User: The target is a DUF2283 domain-containing protein from the FCB group.

Target sequence: MKVTYDQQTDTLSVILRNDVAVVDSDEEKQGVVLDYGEDGHLVSIEVLEASSWVTDATHVDFERTGQ

Starting nanobody, numbered sequentially: QVQLVESGGGLVQAGGSLRLSCAASGRTSGLRATGWFRQAPGKEREIVGAILLANGLTYYADSVRGRVTISRDYAQNTVYLQMNSLKPEDTAVYYCAAMSRIGRYRLSNPDGVDYWGQGTQVTVSS

Here is the predicted structure of the unmutated complex.
Amino acid sequence: MKVTYDQQTDTLSVILRNDVAVVDSDEEKQGVVLDYGEDGHLVSIEVLEASSWVTDATHVDFERTGQ
Amino acid sequence: QVQLVESGGGLVQAGGSLRLSCAASGRTSGLRATGWFRQAPGKEREIVGAILLANGLTYYADSVRGRVTISRDYAQNTVYLQMNSLKPEDTAVYYCAAMSRIGRYRLSNPDGVDYWGQGTQVTVSS
């Protein structure tokens, strides 16, 4: 899983599958774009205008929870 | 308003290579994807490939997969199409295309394109 922030587009991306081509995109909710592969499953999620919603786009905490 | 200007077309021998450039100007901050379509004489305009501008994820048509690469120069608002191992059937007018993203679109569907370049001729001789 890869997380990118592109300053030029102000877009945070979460890339779930980096070896699969994107064939469709859909902004189902304003500001959130879902990118799909040929199999109909998600490839990536884009958060538009990320500087308005993300506390610190240059920092990611990954934490496994559950118990 | 976005303007797209293609360059780099021309005549090339089969097996050769060309790099096409698409320079974008105007209100480019709203663009979500840039790509390349082509139209051979007597055929419908078809996708060659596309790139998502935010994260660099790509799509390539099966007819060109493995022979083309799309790349982006962030500093110049330019997208490149590197074409290798060219075949006579690659002869077409190549169009730069950009999508500014409203609603759902399929990257291969020309109806989702908001802006077109004027096109550049690529001719591959046998």
């Amino acid at each position: 899983m890869k997380v990118t922030y592109d300053q030029q587009t102000d877009t945070l991306s979460v890339i779930l599958r980096n070896d699969v081509a994107v064939v469709d995109s859909d902004e189902e909710k304003q500001g959130v774009v879902l990118d799909y592969g040929e199999d109909g499953h998600l490839v990536s999620i884009e958060v538009l205008e990320a500087s308005s919603w993300v506390t610190d786009a240059t920092h990611v905490d990954f934490e496994r929870t559950g118990q | 308003q976005v303007q797209l200007v293609e360059s780099g077309g021309g005549l090339v021998q089969a097996g050769g290579s060309l790099r096409l450039s698409c320079a974008a100007s105007g209100r480019t901050s709203g663009l979500r994807a840039t790509g390349w379509f082509r139209q051979a004489p007597g055929k419908e305009r078809e996708i060659v490939g596309a790139i998502l501008l935010a994260n660099g994820l790509t799509y390539y048509a099966d007819s060109v997969r493995g022979r083309v690469t799309i790349s982006r120069d962030y500093a110049q608002n330019t997208v490149y199409l590197q074409m290798n191992s060219l075949k006579p059937e690659d002869t077409a007018v190549y169009y730069c295309a950009a999508m500014s993203r409203i609603g759902r679109y399929r990257l291969s569907n020309p109806d989702g394109v908001d802006y077109w370049g004027q096109g550049t001729q690529v001719t591959v001789s046998s």

All structures and binding effects discussed here are predictions, not measurements.

Is R32Q/Y105K an upgrade over the starting binder?

Expert: Yes, a large predicted upgrade, and it becomes the best design so far. In CDR1, R32 rests against the target's L48, whereas Q32 hydrogen-bonds to its S25 and E46, an amide being able to both donate and accept. In CDR3, K105 gives up tyrosine's packing on target S25 but keeps the backbone hydrogen bond to it. The new polar contacts may help, though neither replacement is tested alone.

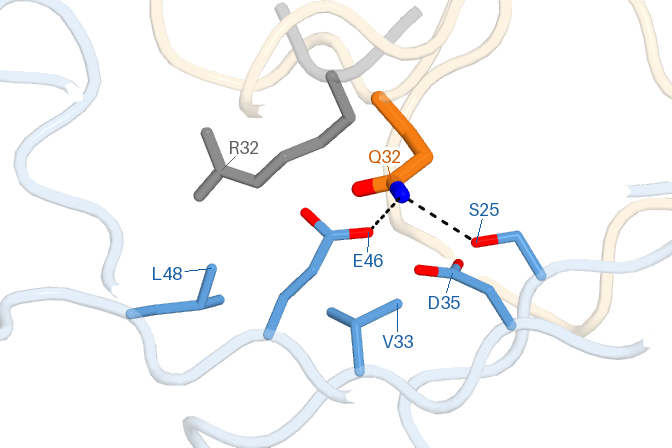
R32Q near target S25, E46 and L48, with the old side chain gray, the new one orange and target residues blue. These views use one predicted model apiece and draw its polar contacts as dashes; the text goes by what most predictions agree on, which may be fewer bonds.

User: Does L52G/R104I weaken or strengthen the grip of that new design?

Expert: It weakens the predicted grip sharply. L52 in CDR2 lies against target V22 and D35, while R104 in CDR3 touches target D26 and forms a salt bridge with D24. The variant cannot be placed reliably, so its contacts are unknown. Losing a hydrophobic side chain and a positive charge beside two aspartates could both hurt.

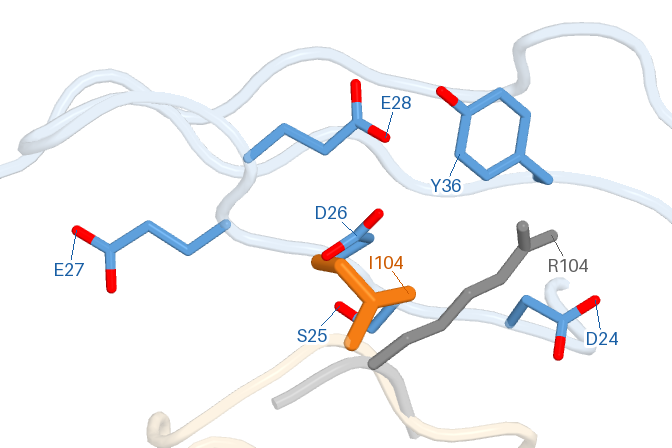
R104I laid onto the earlier design's pose, near target D24, D26 and E27.

User: Is N55I/R101Y an improvement over the best design so far?

Expert: No, it's modelled as a big step backward. In CDR2, I55 trades asparagine's hydrogen bond to target S13 for packing on I15, and the binder's L57 loses target I15 and V22. In CDR3, Y101 extends arginine's L48 contact to target V33 and E46, hydrogen-bonding to the latter. Since position 101 gains contacts, the disturbed CDR2 is the likelier problem.

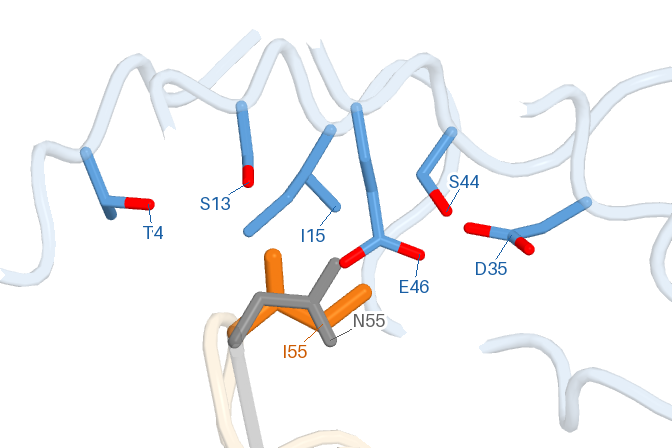
N55I near target S13, I15 and S44.

User: True or false: L57V/L107Y makes the nanobody a weaker binder.

Expert: True, it's predicted to be much weaker. V57 in CDR2 still reaches target I15 and V22. Y107 in CDR3 keeps leucine's hold on target V22 and V23, adds packing on D24 and S25, and hydrogen-bonds to S25, while the binder's Q32 loses its own bond to S25. These contacts hardly explain so large a drop.

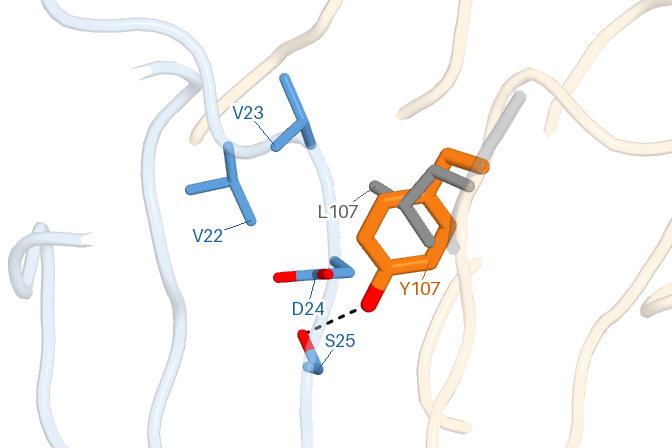
L107Y beside target V22, V23, D24 and S25.

User: Is L52N/L107Y an upgrade?

Expert: No, it's a steep predicted downgrade. Polar N52 abandons leucine's packing on target V22 and D35 for a hydrogen bond to E46. The binder shifts, and Y107 only grazes target V22 and S25, without the backbone bond to V23. A hydrophobic residue at 52 may help seat the binder.

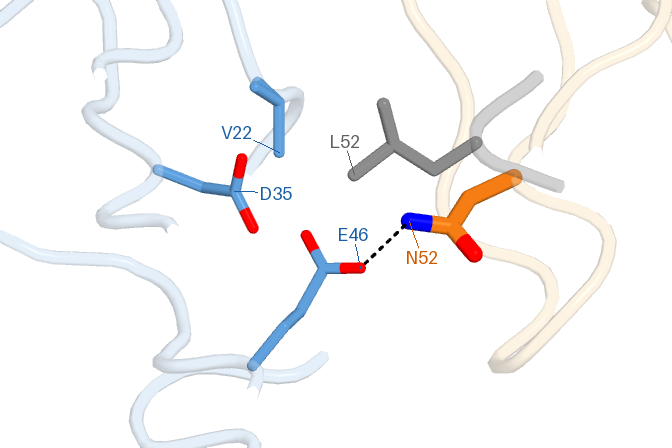
L52N near target V22, D35 and E46.

User: Does L57V/I102G loosen or tighten the grip?

Expert: It loosens it in the model. The shorter V57 keeps target V22 but loses I15, and the binder's N55 no longer bonds to target S13. In CDR3, I102 has no lasting contact, whereas G102 and its neighbor G103 both make backbone hydrogen bonds to target E27. Losses in CDR2 may outweigh that gain.

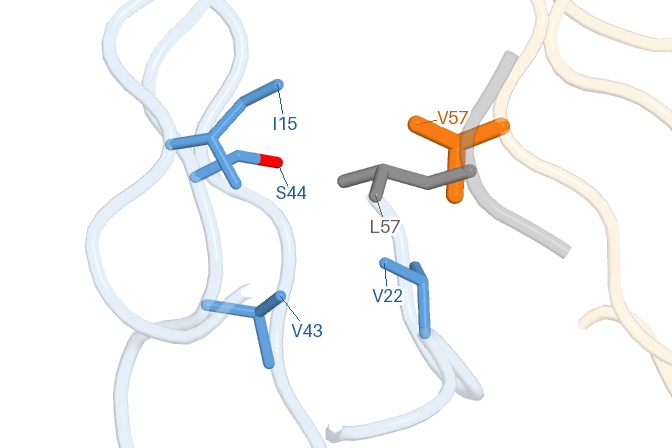
L57V near target I15 and V22.

User: Is the L52N/N55I variant an improvement?

Expert: No, the prediction is far worse, with no dependable binding pose. The binder gives up the leucine that covers target V22 and the asparagine that bonds to S13. Putting a polar group by a hydrophobic residue, and the reverse by a hydroxyl, plausibly mismatches both sites.

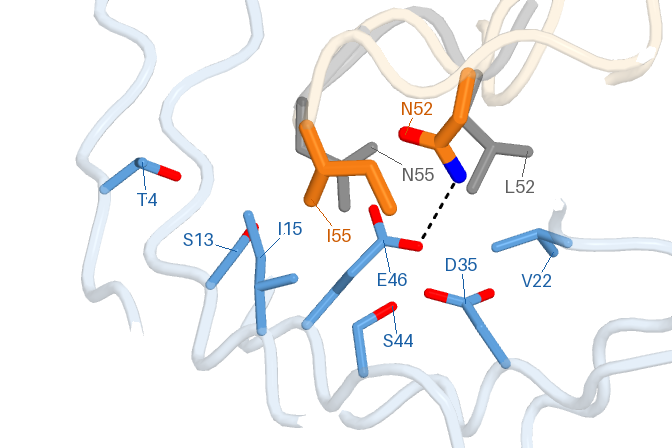
N55I and L52N near target S13, I15, V22 and E46.

User: True or false: I102G/L107Y weakens binding.

Expert: False, predicted binding is stronger, and this is now the best design so far. G102 and G103 bond to target E27, perhaps because glycine lets the loop bend closer. Y107 spreads from target V22 and V23 to D24 and S25, hydrogen-bonding to S25, although the binder's Q32 loses both its hydrogen bonds. Each replacement fares poorly alongside L57V, which casts suspicion on that valine.

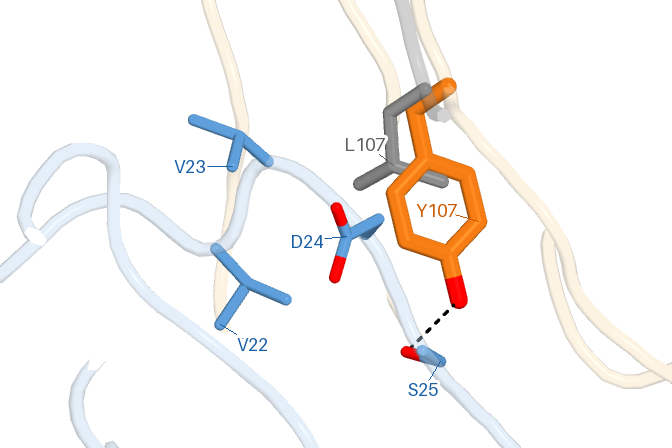
L107Y along target V22 to S25.

User: On this new background, is L52N/N55I an upgrade?

Expert: No, it's a computed downgrade. N52 leaves target V22 for a hydrogen bond to E46, and I55 leaves S13 for I15. The binder's T58 and Y59 also lose target V22, and L57 loses I15, suggesting that CDR2 as a whole sits less well.

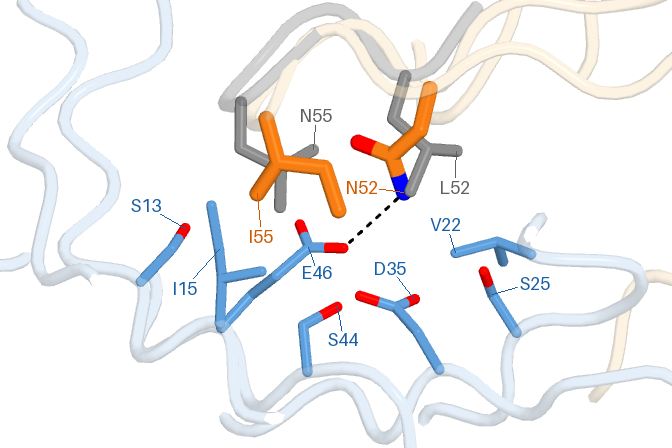
N55I and L52N among target S13, I15, V22 and E46.

User: Does G103K/Y107R weaken or strengthen the grip?

Expert: Neither, the predicted grip is essentially unchanged, so the best design so far stays. K103 loses glycine's backbone bond to target E27 and only brushes that area. R107 packs less widely than tyrosine but keeps the hydrogen bonds to target V23 and S25. The binder's Q32 gains bonds to target S25, D35 and E46, possibly offsetting the losses.

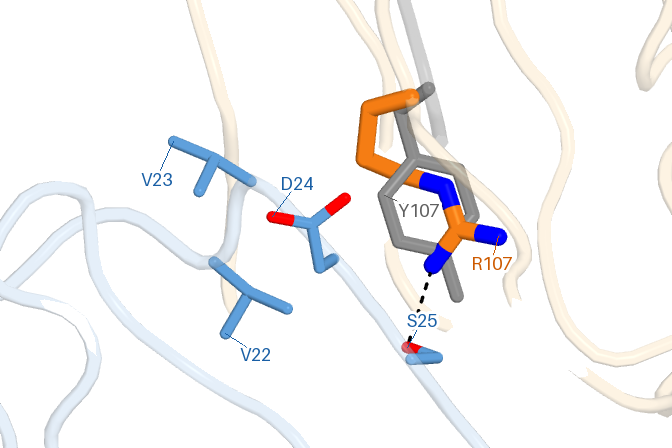
Y107R beside target V22, V23, D24 and S25.

User: Is T58V/R106Y an improvement?

Expert: No, it's a major step backward in the prediction, and no convincing pose emerges. T58 in CDR2 bonds to target V22 through its backbone, which valine could also do, and R106 in CDR3 only skims target V23 and D24. The contacts leave the cause unclear, though removing a positive charge near this acidic stretch may matter.

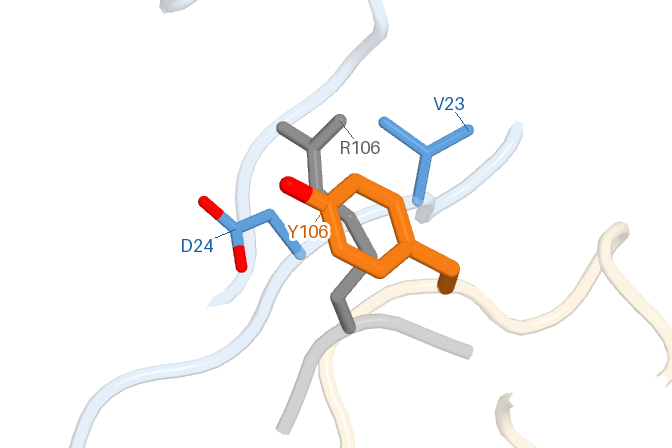
R106Y near target V23 and D24.

User: True or false: Y59F/R101F makes it a weaker binder.

Expert: True, it's expected to be weaker. In CDR2, F59 keeps target V23 but loses tyrosine's contact with V22. F101 packs on target V33 and L48 but cannot make arginine's hydrogen bond to the backbone of T9. Both replacements remove polar groups, and either could be responsible.

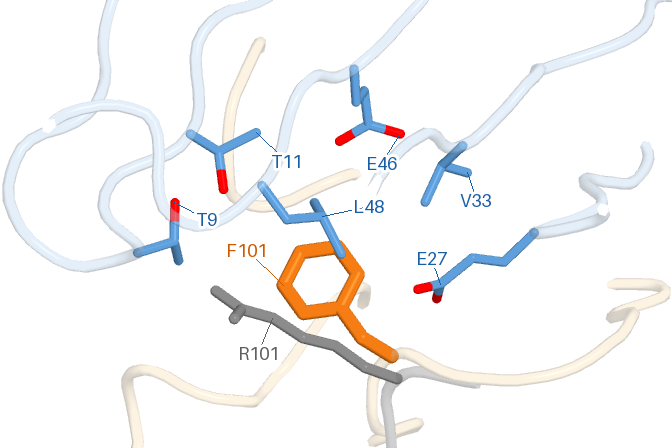
R101F near target T9, V33, E46 and L48.

User: Is A54P/Y107W an upgrade?

Expert: No, it's a large predicted downgrade. P54 in CDR2 adds target T9 to alanine's contact with T11. W107 loses target D24 but keeps tyrosine's other contacts. Such small changes don't account for the drop, though proline's rigidity or tryptophan's bulk might strain the loops.

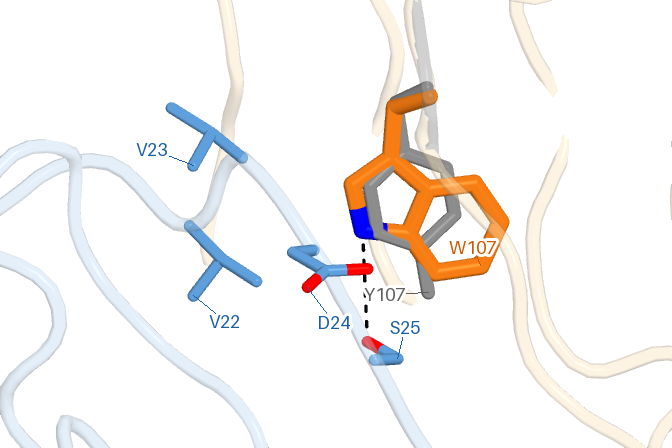
Y107W against target V22, V23, D24 and S25.

User: Does Q32R/N55I loosen or tighten the grip?

Expert: The modelled grip loosens. Q32 has only glancing contacts here, while the restored R32 forms a salt bridge with target E27 and packs on V33. However, I55 gives up the bond to target S13 and lies against charged E46, and the binder's L57 and T58 lose target V22. Disruption of CDR2 again seems the likelier cost.

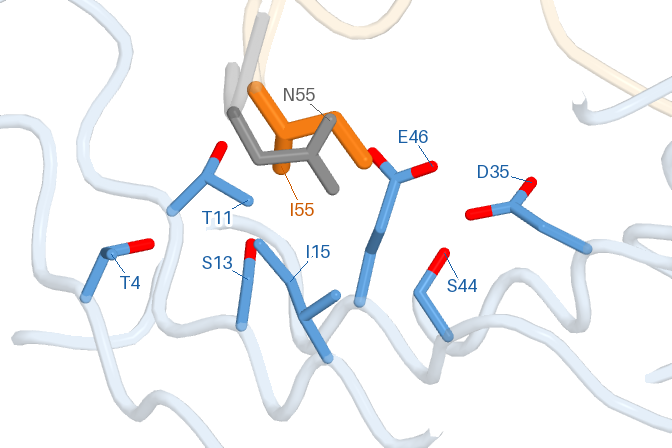
N55I near target S13, I15 and E46.

User: Is R101Y/V113Y an improvement?

Expert: Yes, a predicted improvement, and it takes over as the best design so far. Y101 replaces arginine's bond to target T9 with one to E46, and packs on V33 and E46 as well as L48. A ring tipped with a hydroxyl suits this mix of hydrophobic and acidic residues. Position 113 in CDR3 makes no consistent contact as valine or tyrosine, so Y101 is the more obvious contributor, but an indirect effect of Y113 remains possible.

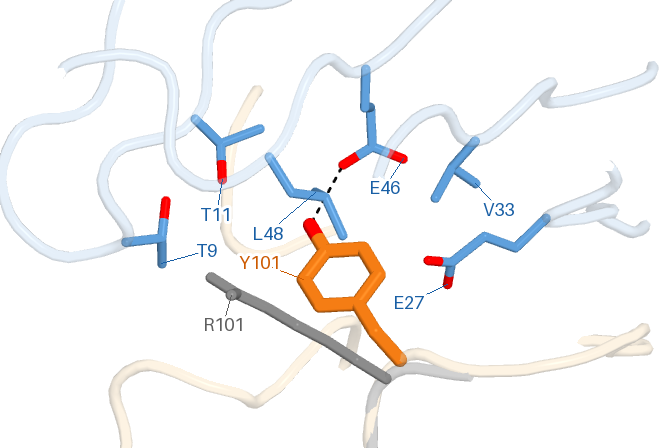
R101Y near target V33, E46 and L48.

User: True or false: S29K/L57V weakens binding.

Expert: True, according to the prediction. In CDR1, S29 scarcely reaches target Q8 and T9, whereas K29 packs on T9. V57 retains target I15 and V22, but the binder's framework R72 loses its salt bridge to target D6. The cause is uncertain, although every variant containing V57 does worse, hinting that leucine fits better.

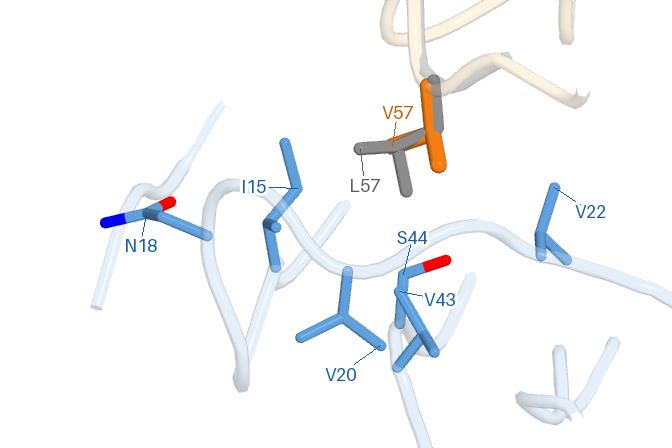
L57V near target I15, V22 and V43.

User: Is Y59W/Y101V an upgrade?

Expert: No, it's a predicted downgrade. W59 touches target V22 and V23, just as tyrosine does. The small V101 keeps only target L48, losing V33 and the hydrogen bond to E46. That lost reach is the most apparent explanation, though tryptophan may contribute.

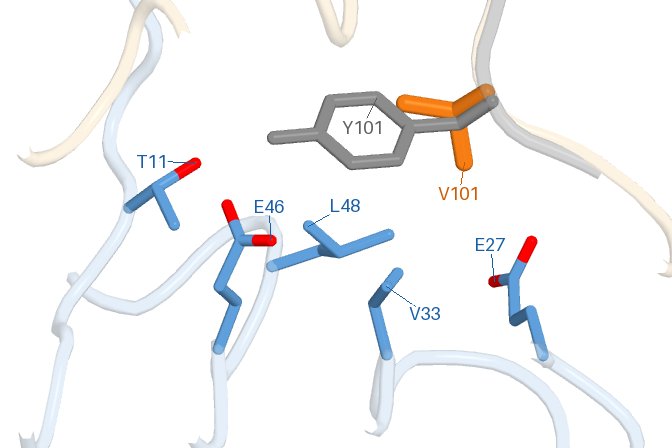
Y101V near target V33, E46 and L48.

User: Which design is best overall, and what does this target want from a binder?

Expert: The best carries R32Q/R101Y/I102G/Y105K/L107Y/V113Y and is predicted to bind far better than the start, with a confidently modelled interface.

Final sequence: QVQLVESGGGLVQAGGSLRLSCAASGRTSGLQATGWFRQAPGKEREIVGAILLANGLTYYADSVRGRVTISRDYAQNTVYLQMNSLKPEDTAVYYCAAMSYGGRKRYSNPDGYDYWGQGTQVTVSS

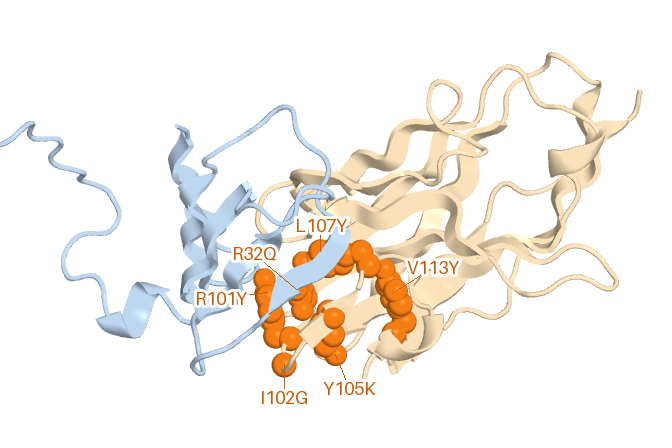
The whole final complex, with the target pale blue, the binder pale orange and side chains that differ from the start as orange spheres.

The predictions favor a CDR3 that runs along the target's V22 to E27, with backbone hydrogen bonds from binder positions 102, 103, 105 and 107. They favor glycine at 102, and arginines at 104 and 106 facing target D26 and D24. Tyrosine at 107 covers target V22 to S25 and bonds to D35, though an arginine variant does about as well. Tyrosine at 101 supplies a ring for target V33 and L48 and a hydroxyl for E46. In CDR1, Q32 offers a polar partner to target S25.

They also favor leaving CDR2 intact: hydrophobic L52 and L57 and aromatic Y59 around target V22, the T58 backbone bonded to it, small A54 against T11, and polar N55 bonded to S13. Framework R72 and Y74 hold target D6 and Q8.

The predictions disfavor variants with glycine or asparagine at binder position 52, isoleucine at 55, valine at 57, or no arginine at 104 or 106. Because replacements always come in pairs, the recurring patterns at 52, 55 and 57 are the firmest of these warnings.